Shaping a nanobody against a SnoaL-like domain

The target, a SnoaL-like domain protein from Bacillota: MTHTDIAKALVGTFVSGDVAVAEASALPSYKQHNLNFGDCRDAFVAAVKGLQEAPVKTTLKTVRSFEDGEYVVLHSIVNFAGSGDQVALDVFRFEDDKIAEHWDNVANVVAPNPSGHT

The starting nanobody: QVQLQESGGGLVQAGGSLRLSCAASGRTFSDLIMGWYRQAPGKERELVATINNRGDTAYADSVRGRFTIARDNAKNTVYLQMNSLNPEDTAVYYCNALDVGGGPLNPRSYWGQGTQVTVSS

In silico complex, binder last:
């Protein structure tokens, strides 16, 4: 698996609900990166389970990806449970073929008041 | 952080009705997928009903046709109208908010403290 394949597998857990696949893709040091990760893990697992039970299935499409050295960038469109499209940029840094660090930025996919222009 | 406050639980006779309310604060309500779960003694917590920010709903088979979830975005409140109650509906009912506004790896789930519903025969 390429680093890009591993990054895609991680973000794919929001569609599949398979948190174990995501945990296998990250270094143990990533899981202990800061104090928030410990508390966030339970909330993250609960959120993934909640998405599996939500009214509309979560969708994610990787529009493009970039890989340079130890870094992968994913450009994705995600729609959590029908809540609306978001554009996400996710940056991953790899060590030993596992994810060591992650950054993101997200914006809602809207035109200024698109319902008001019909 | 999202804060959730349930109300409307109580004792009701079989065939009766109750309306649960859950007020949310601390985050933009339109970023929340809202839900009701229940847990009877000795059983696992189970989904009852859920509603996304666009008004799409899903229900557990055991409550379909009897319960209705609705949201009032002006009041940051979700409701569960429970009709035709029977003793099997006895449980602690929990409000849940799933915050999907923080991006792909930051969804968060928040829970209320729960409200007891008891249906007597």

The site spans the target's helices (Leu10, Phe14, Phe44, Ala47), strands (Leu60, Ala88, His102) and loops (Asn34 to Phe37, Pro55, Phe80 to Gly84). The nanobody approaches mainly through its CDR2 and CDR3 loops, and is numbered sequentially, without an antibody scheme. All structures and binding effects here are model predictions, not experimental findings.

Each round makes substitutions in the parent sequence, the best nanobody so far, and is compared with it.

1. Problem: What follows from changing leucine 105 to phenylalanine and proline 107 to isoleucine, both in CDR3? Solution: The calculation favors the pair, which joins the parent sequence. Phe105 keeps leucine's contacts with the target's Phe14, Phe92 and His102, adding Leu10, Val11, Phe44 and Asp90. Ile107 retains target Phe14 and Ala47 and gains Phe80. Both plausibly fill a largely hydrophobic pocket better, though their contributions cannot be separated.

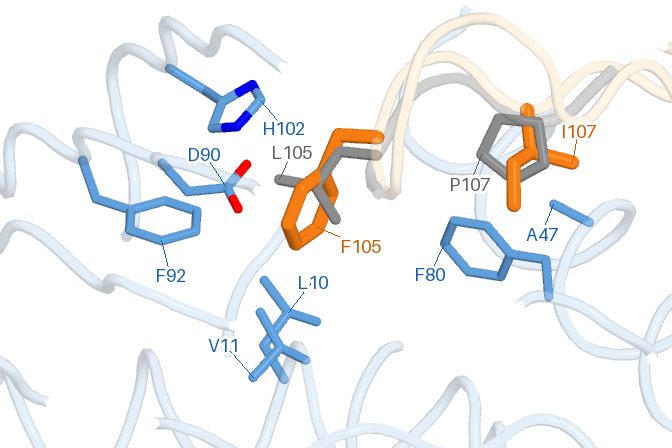
Leucine 105 to phenylalanine and proline 107 to isoleucine near target Leu10, Phe80 and His102, with old side chains gray, new ones orange and target residues blue. Dashes in these pictures mark polar contacts in a single prediction; a bond that most other predictions lack is treated as absent in the text.

2. Problem: What if CDR3 takes valine 100 to proline and phenylalanine 105 to leucine? Solution: Predicted binding is much weaker. Pro100 still touches the target's Phe80 and adds a backbone hydrogen bond to Gln86, but Leu105 loses Val11 and Asp90. A less snug fit could be responsible, as could proline's rigidity.

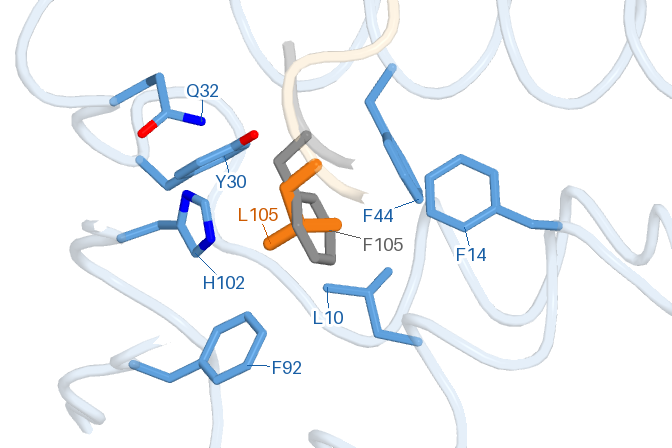
Phenylalanine 105 to leucine, with target Leu10, Phe14 and Phe44.

3. Problem: How do asparagine 52 to phenylalanine in CDR2 and proline 104 to phenylalanine in CDR3 fare? Solution: This is a better predicted binder and becomes the parent sequence. Phe104 keeps the target's Phe14, Phe80 and Ala88 and extends to Leu60, Asp104 and Val106, probably filling space proline left empty. Phe52 trades target Pro55 and a hydrogen bond to the Ala81 backbone for packing against Val56 and Gly82. The nanobody also shifts, and its Tyr37 loses a hydrogen bond to target Glu53.

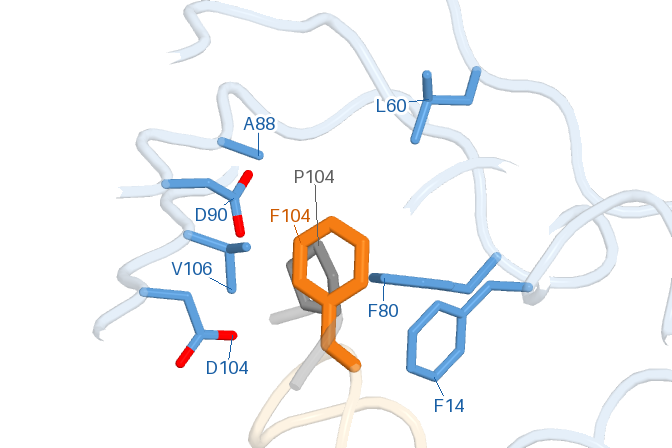
Proline 104 to phenylalanine, with target Phe14, Leu60 and Phe80.

4. Problem: What about arginine 54 to tyrosine in CDR2 with asparagine 106 to threonine in CDR3? Solution: The calculation strongly disfavors them. Tyr54 gains a hydrogen bond to the target's Gly82 backbone and rests on Ser83, which arginine only grazed. Thr106, however, has no stable contact, whereas asparagine hydrogen-bonded to the backbone of target Asn34 and Asn36. That loss may outweigh the gain.

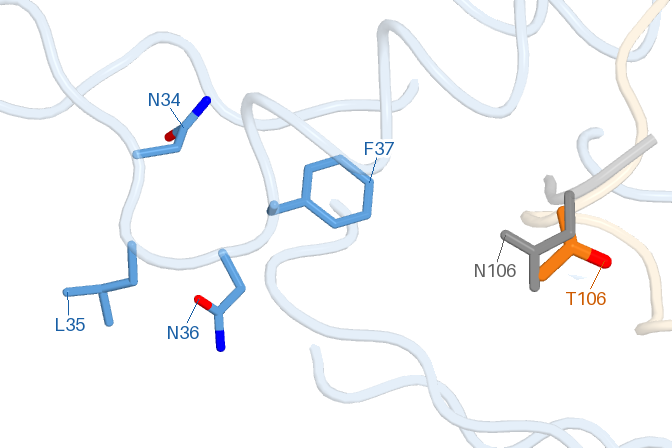
Asparagine 106 to threonine, with target Asn34, Leu35 and Asn36.

5. Problem: How does the nanobody respond to asparagine 53 to aspartate in CDR2 and asparagine 106 to valine? Solution: These are predicted to weaken binding sharply. Asp53 only brushes the target's Ser83, where asparagine packed. Val106 has no polar side-chain group and lets go of the target's Asn34 to Asn36 loop, again suggesting that asparagine's amide matters.

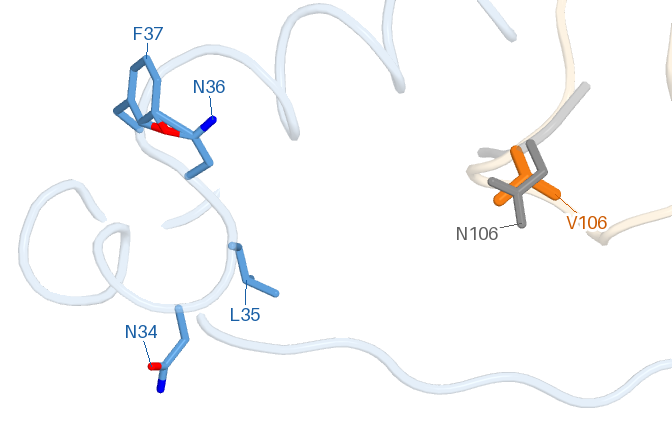
Asparagine 106 to valine, with target Asn34, Leu35 and Asn36.

6. Problem: What comes of isoleucine 33 to valine in CDR1 plus phenylalanine 105 to histidine? Solution: The variant is a far poorer predicted binder. It cannot be placed reliably, so only the old contacts offer clues. Ile33 lay against the target's Ala81 and Ser83, and Phe105 among Leu10, Phe14, Tyr30 and Phe44, where polar histidine may be less at home.

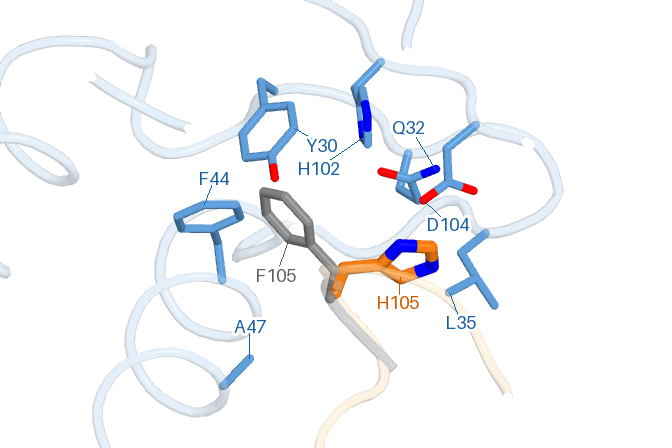
Phenylalanine 105 to histidine, with target Tyr30, Phe44 and His102.

7. Problem: And threonine 50 to valine in CDR2 with phenylalanine 104 to leucine? Solution: Predicted binding is far weaker, and no dependable pose emerges. Valine removes the hydroxyl from a residue that touched the target's Pro55. Leucine may fail to span the space from target Phe14 to Leu60 and Val106 as the ring did.

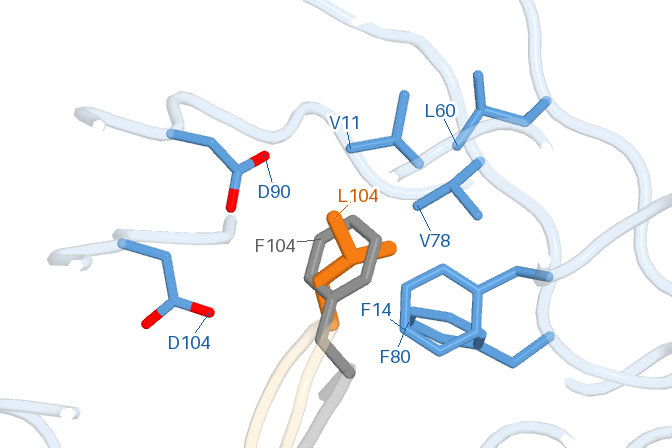
Phenylalanine 104 to leucine, with target Phe14, Leu60 and Phe80.

8. Problem: What happens with phenylalanine 52 to tyrosine and phenylalanine 105 to lysine? Solution: Both together are heavily disfavored by the calculation, and the binding geometry is uncertain. Lysine would bring a charge among the target's aromatic rings, which is usually costly. Tyrosine's hydroxyl would also need room near target Val56 and Gly82.

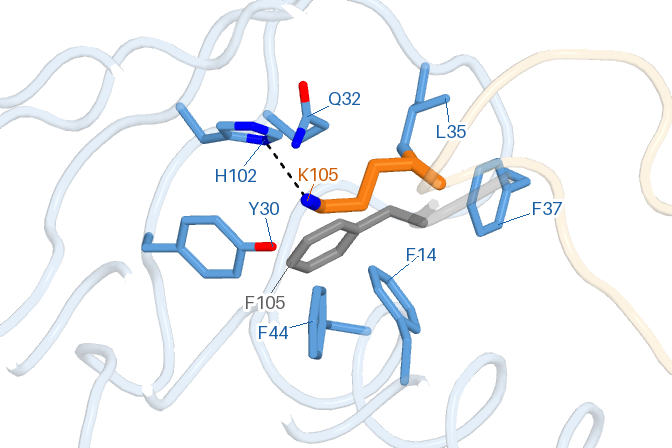
Phenylalanine 105 to lysine, with target Phe14, Tyr30 and Phe44.

9. Problem: Where do asparagine 53 to leucine and, in CDR3, tyrosine 110 to lysine lead? Solution: They give a much poorer predicted binder with no settled placement. Asn53 packed against the target's Ser83, and Tyr110 scarcely met Phe37. Such sparse contacts do not explain the drop.

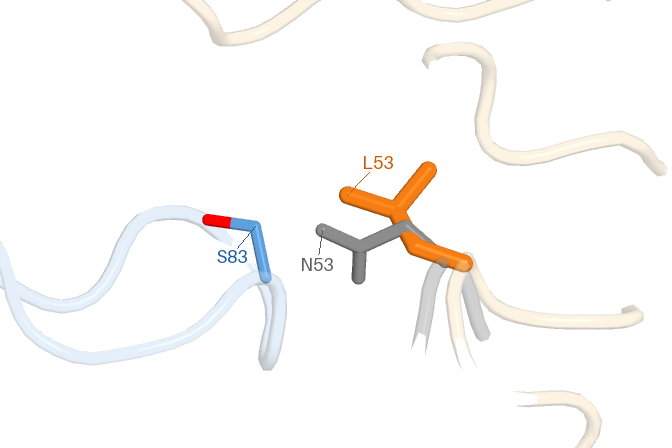
Asparagine 53 to leucine, with target Ser83.

10. Problem: What do isoleucine 107 to glycine and arginine 108 to aspartate do in CDR3? Solution: They are predicted to weaken binding greatly, leaving the pose unresolved. Glycine removes the side chain that met the target's Ala47, Leu51 and Phe80, and may loosen the loop. Aspartate reverses the charge and shortens the reach toward target Phe37 and Ala46.

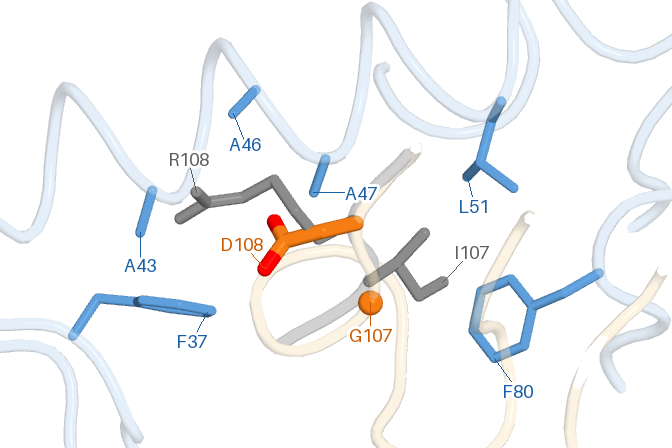
Isoleucine 107 to glycine and arginine 108 to aspartate, laid onto the parent's pose, with target Phe37, Ala47 and Phe80.

11. Problem: How about phenylalanine 105 to tryptophan with asparagine 106 to phenylalanine? Solution: Predicted binding is much weaker. Trp105 gains the target's Cys40 and Phe92 but gives up Phe14 and Gln32. Phe106 leans on target Asn34 and Phe37 without asparagine's hydrogen bonds. Extra bulk apparently cannot replace the original fit.

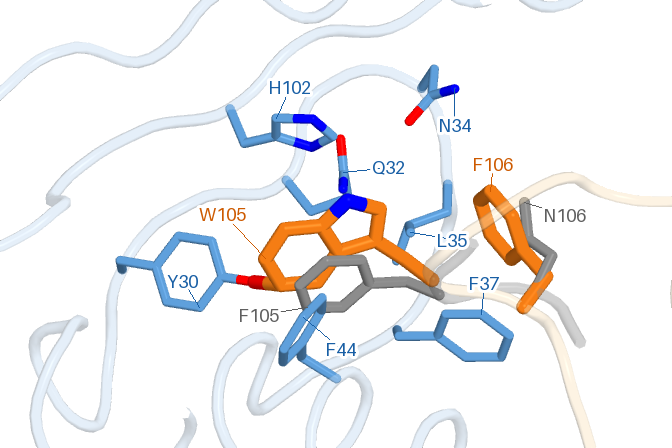
Phenylalanine 105 to tryptophan and asparagine 106 to phenylalanine, with target Asn34, Phe37 and Phe44.

12. Problem: What results from phenylalanine 104 to isoleucine and asparagine 106 to glycine? Solution: The calculation disfavors this design by a wide margin. Ile104 keeps the target's Phe14 and gains Phe44, Asp90 and a backbone hydrogen bond to Asp104, but leaves Leu60, Phe80, Ala88 and Val106. Gly106 merely skims target Phe37. Both lost packing and lost bonds to the target's loop may contribute.

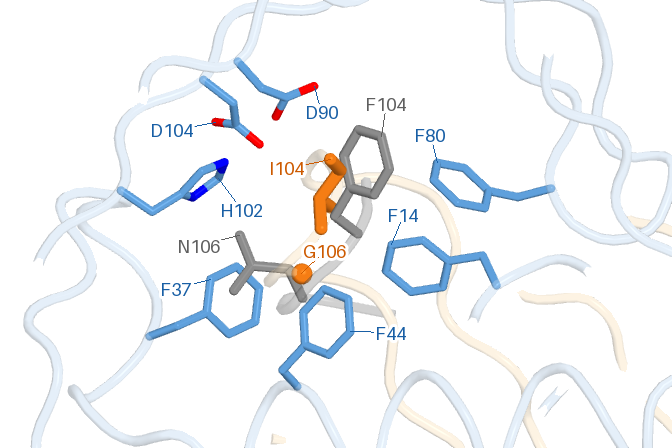
Phenylalanine 104 to isoleucine and asparagine 106 to glycine, with target Phe14, Phe37 and Phe80.

13. Problem: What if we change phenylalanine 52 to tyrosine and phenylalanine 105 to tyrosine? Solution: The result is a far poorer predicted binder, with no trustworthy pose. Each ring gains just a hydroxyl, which might lack room or a partner near the target's Leu10 and Phe44. Tyr52 also appears in round 8, so it could account for both drops.

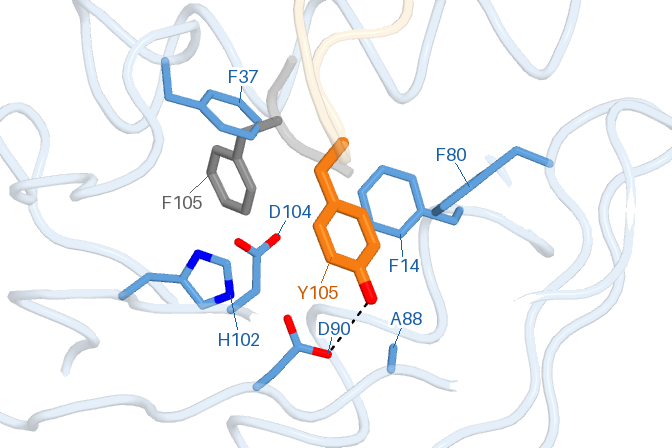
Phenylalanine 105 to tyrosine, with target Phe14, Phe37 and His102.

14. Problem: How do leucine 98 to alanine and tyrosine 110 to threonine, both in CDR3, play out? Solution: Much weaker binding is predicted, and the nanobody's position is unclear. Leu98 touched the target's Gly50 and Tyr110 only grazed Phe37, which explains little. These side chains may help support CDR3 itself.

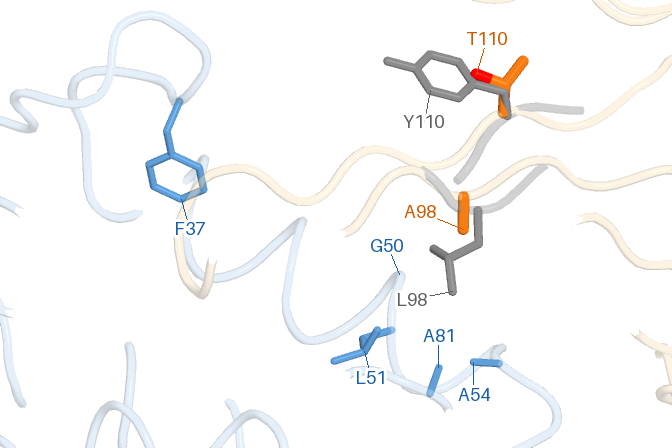
Leucine 98 to alanine and tyrosine 110 to threonine, with target Phe37, Gly50 and Leu51.

15. Problem: What follows when CDR2 takes phenylalanine 52 to asparagine and alanine 58 to lysine? Solution: Predicted binding is about the same, so the parent sequence stays. Asn52 regains the target's Pro55 and its bond to the Ala81 backbone. Lys58, unlike alanine, reaches target Pro55 and hydrogen-bonds to the Gln52 backbone. The pose shifts, restoring the bond from nanobody Tyr37 to target Glu53. This hints that Phe104 drove round 3's gain, though Lys58 could be compensating for the missing ring.

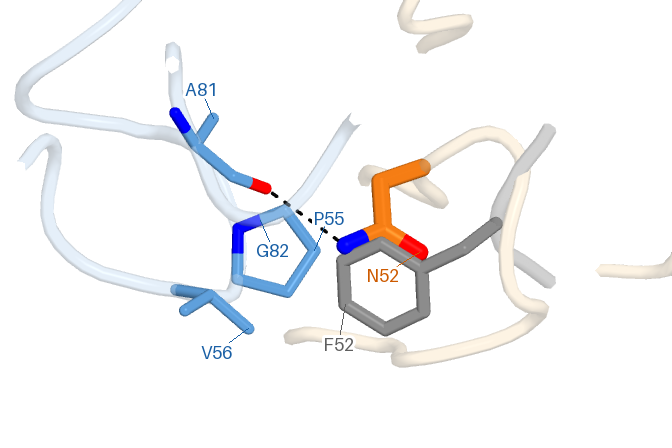
Phenylalanine 52 to asparagine, with target Pro55, Val56 and Ala81.

16. Problem: What does isoleucine 33 to valine do alongside phenylalanine 104 to leucine? Solution: The pair is predicted to weaken binding severely and yields no reliable pose. Both side chains shrink, possibly loosening contact with the target's Ser83 and Leu60, respectively. Each also features in an earlier disfavored pair, but neither is tested alone.

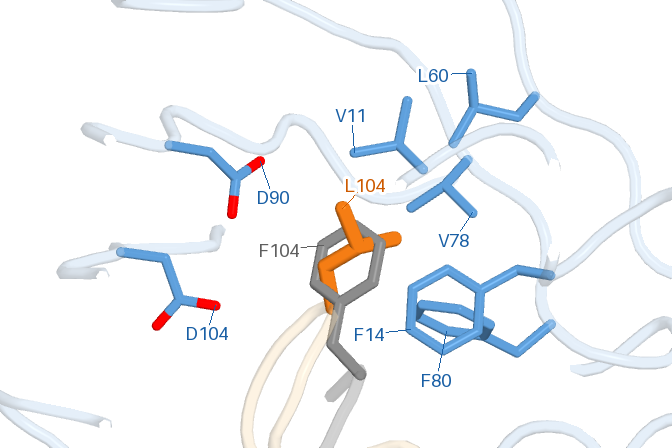
Phenylalanine 104 to leucine, with target Phe14, Leu60 and Phe80.

The best design comes from round 3 and carries Phe52, Phe104, Phe105 and Ile107. It is a far better predicted binder than the start, with a moderately confident interface.

The final sequence: QVQLQESGGGLVQAGGSLRLSCAASGRTFSDLIMGWYRQAPGKERELVATIFNRGDTAYADSVRGRFTIARDNAKNTVYLQMNSLNPEDTAVYYCNALDVGGGFFNIRSYWGQGTQVTVSS

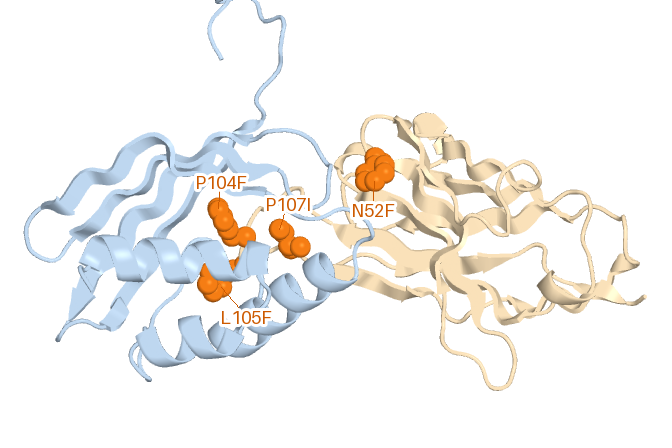
The final complex, with the target pale blue, the nanobody pale orange and side chains that differ from the start as orange spheres.

What does this target want? The predictions favor a hydrophobic CDR3 core: phenylalanine at 104 toward the target's Leu60 and Phe80, phenylalanine at 105 among its Leu10, Phe14 and Phe44, and isoleucine at 107 against its Ala47 and Leu51. Between them, they favor asparagine at 106, hydrogen-bonded to the target's loop backbone. CDR2 seems more accommodating, accepting either Phe52 or Asn52 with Lys58.

The predictions argue against smaller aliphatic residues at 104, smaller, bulkier or polar replacements at 105, and losing the amide at 106. They also favor keeping the nanobody's Ile33, Asn53, Leu98, Arg108 and Tyr110. Because every substitution comes in a pair, each single-position preference remains an inference.